The target is a DinB family protein from Actinomycetes.

Target sequence: MSFLDYLREAVIGKLAGLSDEDARRPKVASGTSLLWLVRHLTVVELNWFEWAYQGIGEEPRESDEVPLDGATVAEEIAAYRDAIARANKVAAAVGADLDRPGARSLRPGGEAPSMRWVLVHMIEETGRHAGHADIIREQLDGAVGR

Starting binder sequence: MNERVYEIYDEYSDMFYDFLVEEKGLSEDEAEDLYEAMGDLYFSYAEENEGDLSEDEDIFELLAEAFLEVIEEIEQ

Every structure, contact and binding effect described here is computed from structure-based predictions; none has been measured.

Trial 1. The starting binder is the current lead. Is this binder predicted to be a worse binder after Phe60Asp, in helix 3, than the current lead is?

Result: Yes, it is predicted to bind worse. In the lead, the binder's Phe60 lies against the target's Glu124, Gly127 and Arg128. After the substitution, the model no longer places residue 60 reliably, so no contact can be credited to Asp60. A likely reason is that a short, negatively charged side chain cannot replace the broad apolar surface of a phenyl ring, and it also brings its charge close to the acidic Glu124. The lead keeps Phe60.

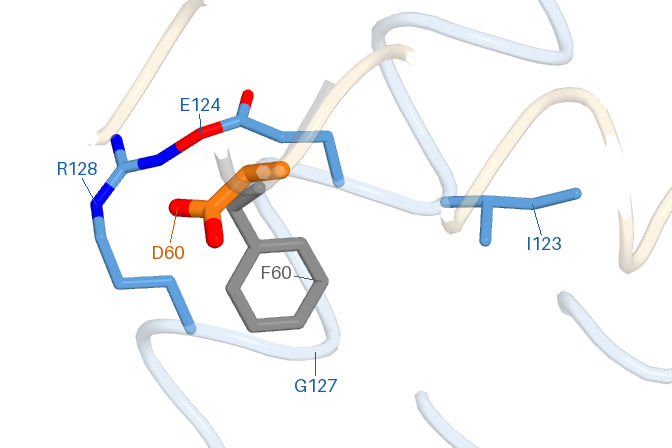
Close-up of Phe60Asp, with the old side chain in gray, the new one in orange and the target's Ile123, Glu124, Gly127 and Arg128 in blue. Throughout, dashed lines are the polar contacts of just the one model drawn; only those that persist from model to model count as bonds in the text.

Trial 2. If Glu23Lys, in helix 1, were the only difference from the current lead, would predicted binding remain the same?

Result: No, it would be expected to increase. The binder's Glu23 rests against the target's Tyr6. Lys23 keeps that neighbor and also reaches the target's Met1. The substitution reverses the charge, but it also supplies a longer, flexible hydrocarbon chain, and that extra reach plausibly helps at a spot lined by a methionine and a tyrosine. Glu23Lys is carried forward, and the binder containing it becomes the current lead.

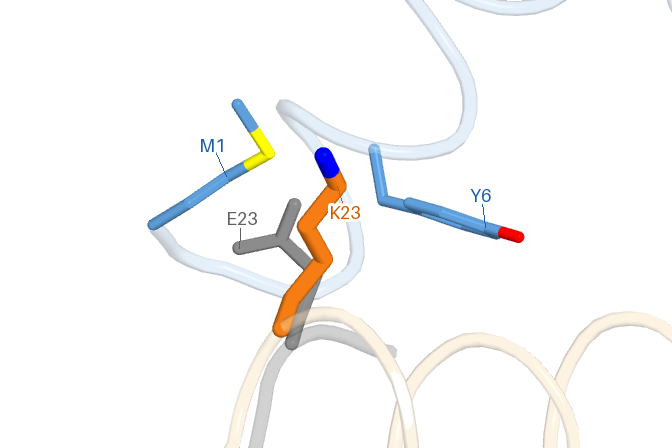
Close-up of Glu23Lys with the target's Met1 and Tyr6.

Trial 3. We would like to know, if possible, whether the Phe67Gln variant, changed in helix 3, should be considered a predicted downgrade from the current lead.

Result: No, the prediction makes it an upgrade. Phe67 touches the target's Phe3, and Gln67 still does. Elsewhere, the binder's Tyr12 gains a contact with the target's Gly131, while Phe60 loses its contact with Gly127. Since the contact with Phe3 survives, the contacts alone do not account for the gain. One possible inference is that this position is partly open to water, where a polar amide is more comfortable than an exposed aromatic ring. Phe67Gln is carried forward alongside Lys23.

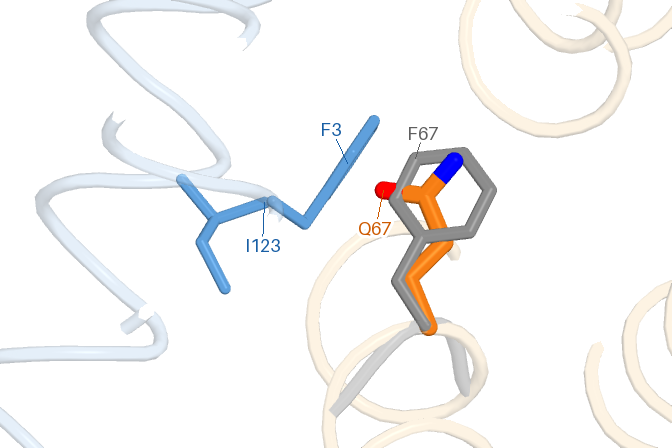
Close-up of Phe67Gln with the target's Phe3 and Ile123.

Trial 4. Suppose Phe60Tyr, in helix 3, were introduced into the current lead. What would happen to its predicted binding?

Result: It would probably weaken, and by a large margin. Both the old Phe60 and the new Tyr60 lie against the target's Glu124 and Arg128. Around them the picture is mixed: the binder's Glu57 gains a salt bridge with Arg128 and Lys23 settles on Tyr6, but Tyr12 loses Arg128 and Glu75 loses a hydrogen bond to Ser2. The contacts at position 60 itself do not explain so large a drop. Tyrosine differs from phenylalanine only by a hydroxyl group, so the added polarity may be what this spot tolerates poorly. Phe60 stays.

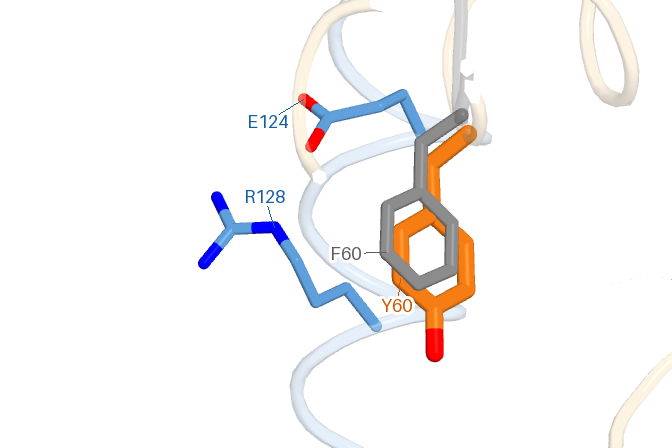
Close-up of Phe60Tyr with the target's Glu124 and Arg128.

Trial 5. Identify the predicted impact of Ala64Met together with Gln67Trp, both in helix 3, on the binding strength of the current lead.

Result: Predicted binding strength decreases, and the loss is large. Ala64 sits against the target's Val120, Ile123 and Glu124, while Gln67 touches Phe3. In the variant, neither Met64 nor Trp67 has a position the model can vouch for. Both new side chains are much bulkier than the ones they replace, so crowding is a reasonable suspicion. Because the two arrive together, this trial cannot say which does the harm, or whether both do. Neither is kept.

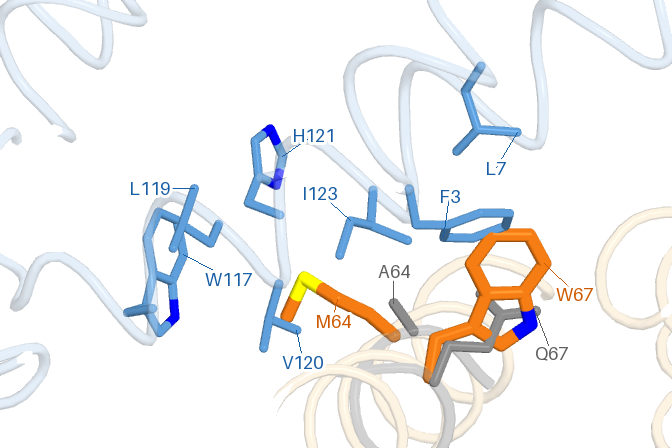
Close-up of Ala64Met and Gln67Trp, with the variant laid onto the earlier design's pose, beside the target's Phe3, Leu7, Trp117, Leu119, Val120, His121 and Ile123.

Trial 6. Give a verdict on Tyr12Met, in helix 1, combined with Gln67Phe, in helix 3: tighter, looser or the same predicted binding?

Result: Looser, according to the prediction. The binder's Tyr12 lies against the target's Arg128 and Gly131; Met12 shifts to Gly127 instead. Position 67 touches Phe3 with either side chain. Lys23 gains contacts with Met1 and Tyr6, and Glu57 gains one with Arg128, yet these do not rescue the variant, which also loses the hydrogen bond between Glu75 and Ser2. Methionine lacks the flat aromatic ring that tyrosine can lay beside an arginine, which may matter here. Still, the Phe67 reversal came along too, so the blame cannot be divided. The lead is unchanged.

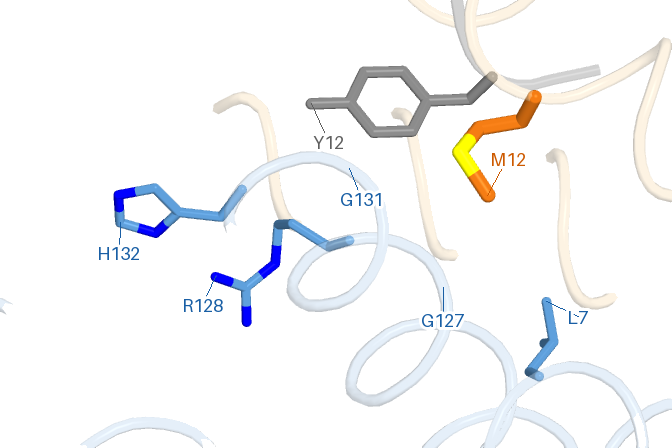
Close-up of Tyr12Met with the target's Leu7, Gly127, Arg128, Gly131 and His132.

Trial 7. Is this binder predicted to be a worse binder after Asp18Glu, in helix 1, than the current lead is?

Result: No, it is predicted to bind about the same. Asp18 only grazes the target's Tyr6, whereas Glu18 forms a hydrogen bond with it. The charge is unchanged and the side chain is slightly longer, which probably explains the new reach. The added bond brings no clear predicted benefit, a reminder that one more contact need not mean a better binder. Asp18 remains in the lead.

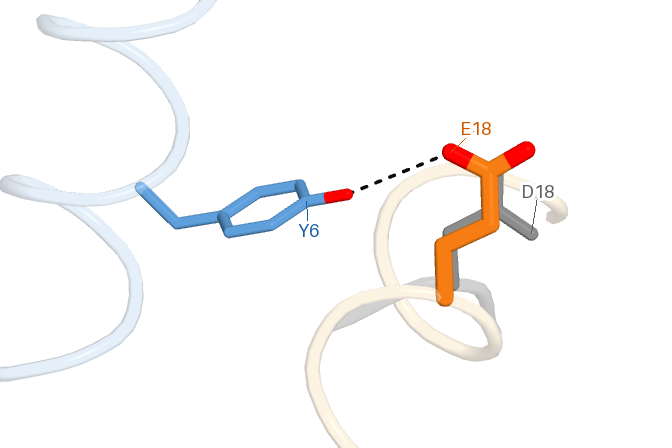
Close-up of Asp18Glu with the target's Tyr6.

Trial 8. If Phe16Trp and Glu22Asp, both in helix 1, were the only differences from the current lead, would predicted binding remain the same?

Result: No, it would be expected to decrease, and by a large margin. The binder's residue 16 touches the target's Phe3 both as phenylalanine and as tryptophan. Glu22 rests on Tyr6, but the shorter Asp22 scarcely reaches it. That lost reach may contribute, and the larger tryptophan ring may fit less well, but the pair was tried only together and the contacts cannot separate the two effects. Phe16 and Glu22 both stay.

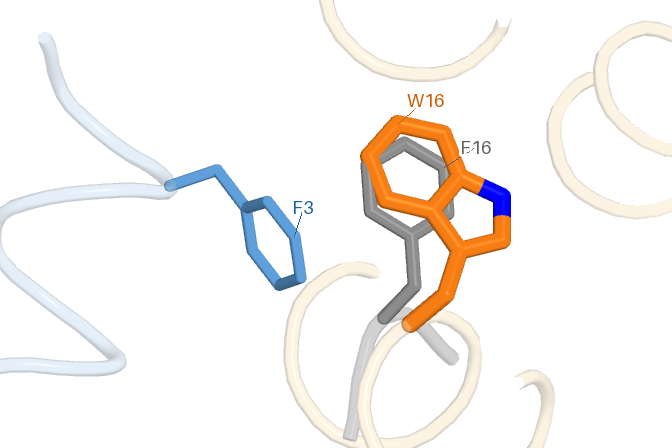
Close-up of Phe16Trp with the target's Phe3.

Trial 9. We would like to know, if possible, whether the variant with Ala64Ser and Glu65Asp, neighbors in helix 3, should be considered a predicted downgrade from the current lead.

Result: Yes, a large predicted downgrade. Ala64 sits against the target's Val120, Ile123 and Glu124, and Glu65 against Val120. In the variant, neither Ser64 nor Asp65 is placed with any confidence. Serine is close to alanine in size but adds a hydroxyl group, which may sit poorly beside valine and isoleucine. Asp65 is shorter than the glutamate it replaces and could also be responsible, so the cause remains shared. The lead keeps Ala64 and Glu65.

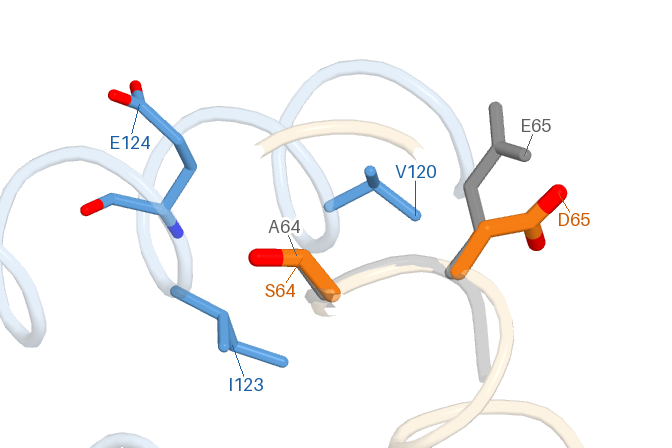
Close-up of Ala64Ser and Glu65Asp with the target's Val120, Ile123 and Glu124.

Trial 10. Suppose Glu61Ser, in helix 3, were introduced into the current lead. What would happen to its predicted binding?

Result: Probably little change at all. Glu61 makes only glancing contact with the target's Trp117, Val120 and Glu124, and Ser61 grazes the last two. Elsewhere, Tyr12 loses its contact with Arg128 and Glu75 its hydrogen bond to Ser2, with no clear cost in the prediction. Position 61 seems to have little at stake, so removing a charge and shortening the side chain matters little. The lead stands as it was.

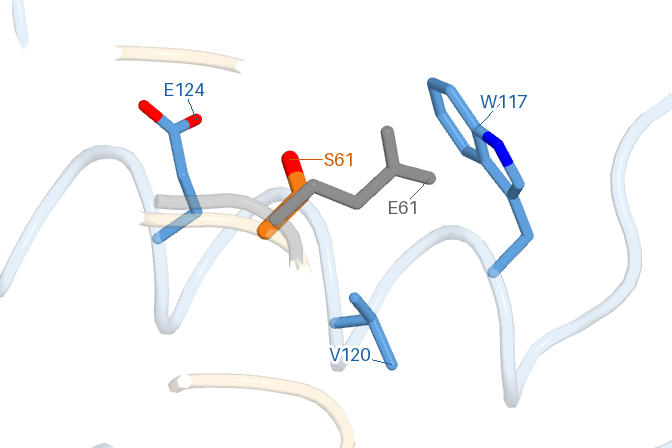
Close-up of Glu61Ser with the target's Trp117, Val120 and Glu124.

Trial 11. Identify the predicted impact of Ala64Leu, in helix 3, on the binding strength of the current lead.

Result: Predicted binding strength decreases by a large margin. Ala64 has its usual neighbors on the target, Val120, Ile123 and Glu124, but Leu64 cannot be placed reliably. Here the substitution stands alone, so the loss belongs to position 64. Leucine is as apolar as this surface could ask for, which suggests that the problem is its size: the space beside Ala64 appears too tight for a larger side chain. Ala64 is kept.

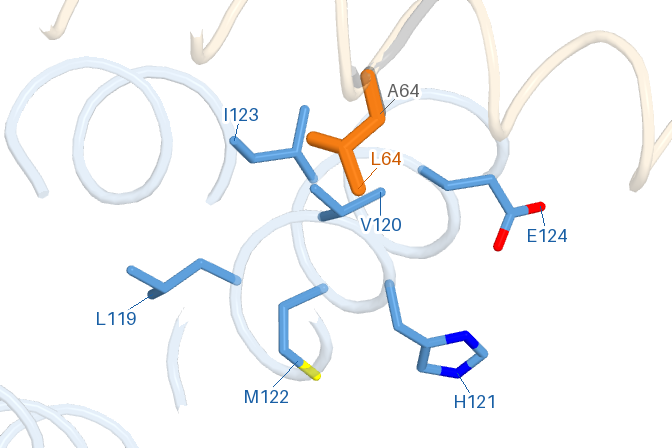
Close-up of Ala64Leu, with the variant laid onto the earlier design's pose, beside the target's Leu119, Val120, His121, Met122, Ile123 and Glu124.

Trial 12. Give a verdict on Asp18Arg, in helix 1, combined with Gly51Glu, in a loop: tighter, looser or the same predicted binding?

Result: Tighter, according to the prediction. The direct contacts do not show why. Residue 18 only skims the target's Tyr6 before and after, and residue 51 has no lasting contact with the target in either form. Nearby, Met15 gains a contact with Tyr6, and Lys23 gains contacts with Met1 and Tyr6, while Glu75 loses its hydrogen bond to Ser2. The gain cannot be assigned to one substitution. Both are carried forward, so the current lead now has Arg18, Lys23, Glu51 and Gln67.

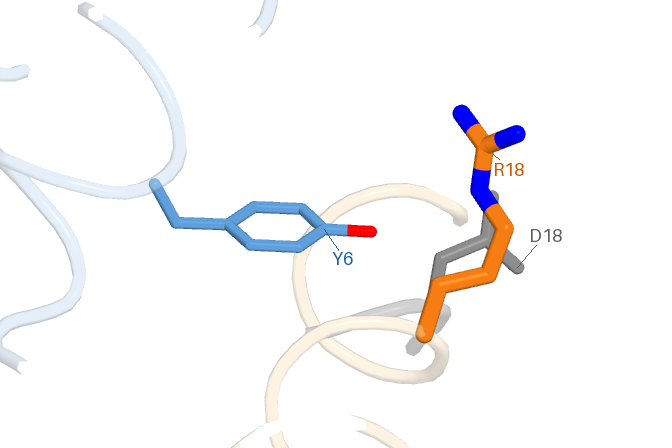
Close-up of Asp18Arg with the target's Tyr6.

Trial 13. Is this binder predicted to be a worse binder after Gln67Met, in helix 3, than the current lead is?

Result: Yes, it is predicted to bind far worse. Gln67 and Met67 both touch the target's Phe3, so the local contact is preserved. The losses appear in helix 1, where Tyr12 no longer meets Gly131 and Met15 no longer meets Tyr6. Methionine is similar to glutamine in length but lacks its polar amide, so polarity, more than reach, seems to be what position 67 needs. Gln67 stays.

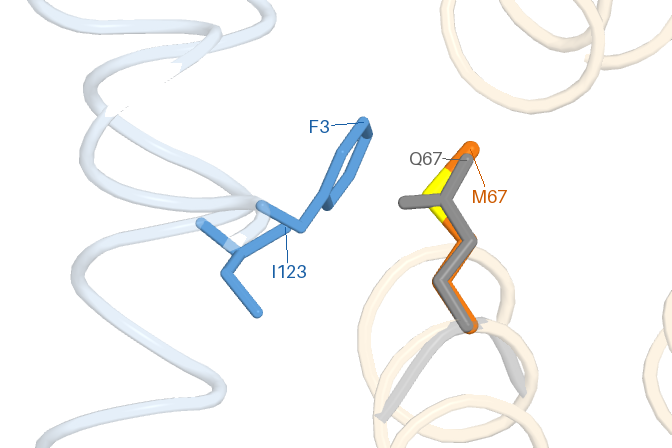
Close-up of Gln67Met with the target's Phe3 and Ile123.

Trial 14. Phe60Tyr, in helix 3, is now tested on the current lead, with Arg18 and Glu51 in place. If it were the only difference, would predicted binding remain the same?

Result: No, it would be expected to decrease. Phe60 and Tyr60 again share the same target neighbors, Glu124 and Arg128, so the contacts do not reveal the cause. The extra hydroxyl group remains the simplest suspect, since it is the only chemical difference between the two side chains. The direction matches the earlier test of this substitution, although the predicted loss is smaller here. Phe60 is retained.

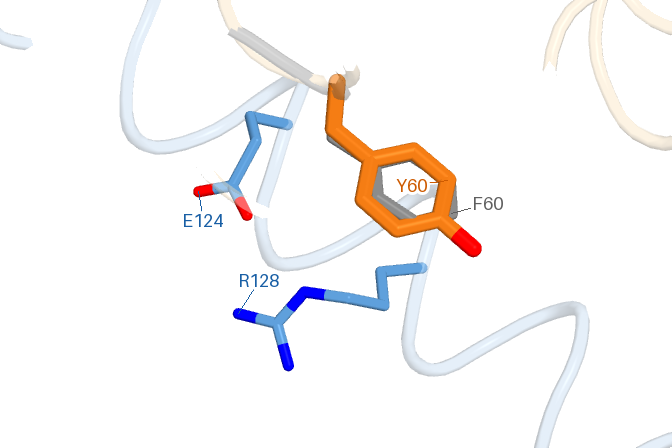
Close-up of Phe60Tyr with the target's Glu124 and Arg128.

Trial 15. We would like to know, if possible, whether the Arg18Leu variant, changed in helix 1, should be considered a predicted downgrade from the current lead.

Result: Yes, a predicted downgrade. Arg18 and Leu18 each make only slight contact with the target's Tyr6, so the contact pattern offers little explanation. What disappears is a positive charge and a long polar side chain, replaced by a greasy one that gains no firm apolar partner on the target. That exchange is a plausible reason for the loss. Arg18 stays in the lead.

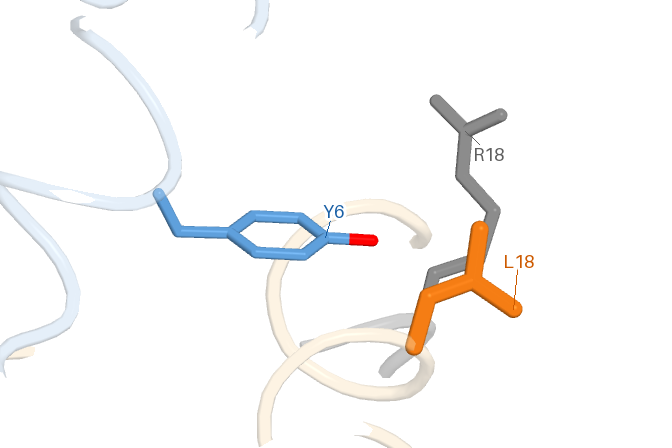
Close-up of Arg18Leu with the target's Tyr6.

Trial 16. Suppose Glu61Gln, in helix 3, were introduced into the current lead. What would happen to its predicted binding?

Result: Probably little change at all. Glu61 brushes the target's Trp117, Val120 and Glu124; Gln61 still brushes Val120 and Glu124. The substitution removes a negative charge while nearly preserving size, and neither property seems to count for much where contact is so light. The lead is not replaced.

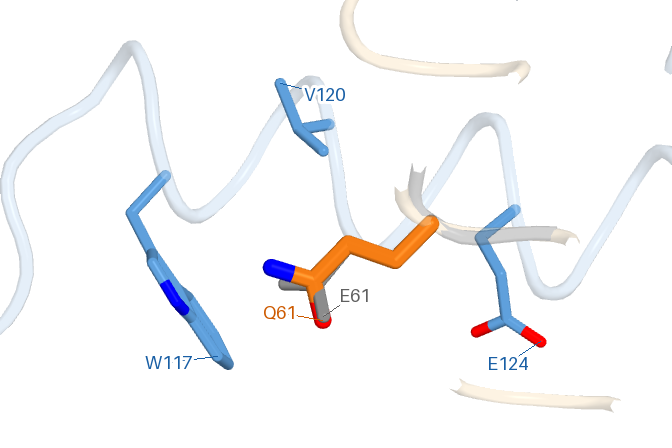
Close-up of Glu61Gln with the target's Trp117, Val120 and Glu124.

The best design overall is therefore the lead that emerged from trial 12. It differs from the starting binder by Asp18Arg, Glu23Lys, Gly51Glu and Phe67Gln, and is predicted to bind far better than that starting point.

Final binder sequence: MNERVYEIYDEYSDMFYRFLVEKKGLSEDEAEDLYEAMGDLYFSYAEENEEDLSEDEDIFELLAEAQLEVIEEIEQ

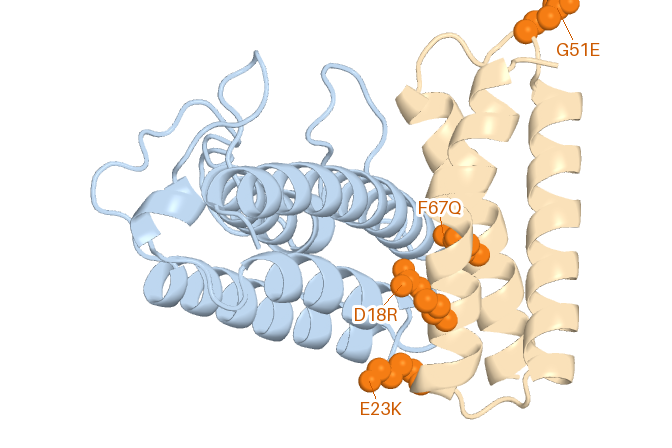
The whole final complex, with the target in pale blue, the binder in pale orange and the side chains that differ from the start shown as orange spheres.

What does this target want from a binder? The predictions favor two helices working together. Helix 1 covers the target's first residues, with Phe16 and Phe19 on Phe3 and Met15, Phe19, Glu22 and Lys23 around Tyr6. Helix 3 lies along the target's helical stretch from Arg116 to Arg128, where Ala64 and Leu68 meet Val120 and Ile123, while Gln67 and Ile71 reach back to Phe3. Glu72 and Glu57 suit this surface by forming salt bridges with Arg116 and Arg128, though neither was varied.

Position 60 calls for a phenylalanine: both a charged aspartate and a hydroxyl-bearing tyrosine are predicted to cost binding. Position 64 calls for alanine. Leucine alone is predicted to be very costly, and methionine and serine fared just as poorly, though each came with a second substitution. Position 67 favors glutamine over phenylalanine or methionine, even though all three can touch Phe3; tryptophan was seen only in a poor pair. At position 23, a long, positively charged lysine is preferred to glutamate.

Some lessons are less certain. Arginine is favored over leucine at position 18, but its advantage over aspartate was seen only together with Gly51Glu. Keeping Tyr12, Phe16, Glu22 and Glu65 is prudent, since every variant that changed them was predicted to lose, but always in company. Position 61 is permissive and a poor place to look for gains. Above all, the predictions advise against enlarging the side chain at position 64, adding polar groups at position 60, or assuming that a preserved contact means preserved binding.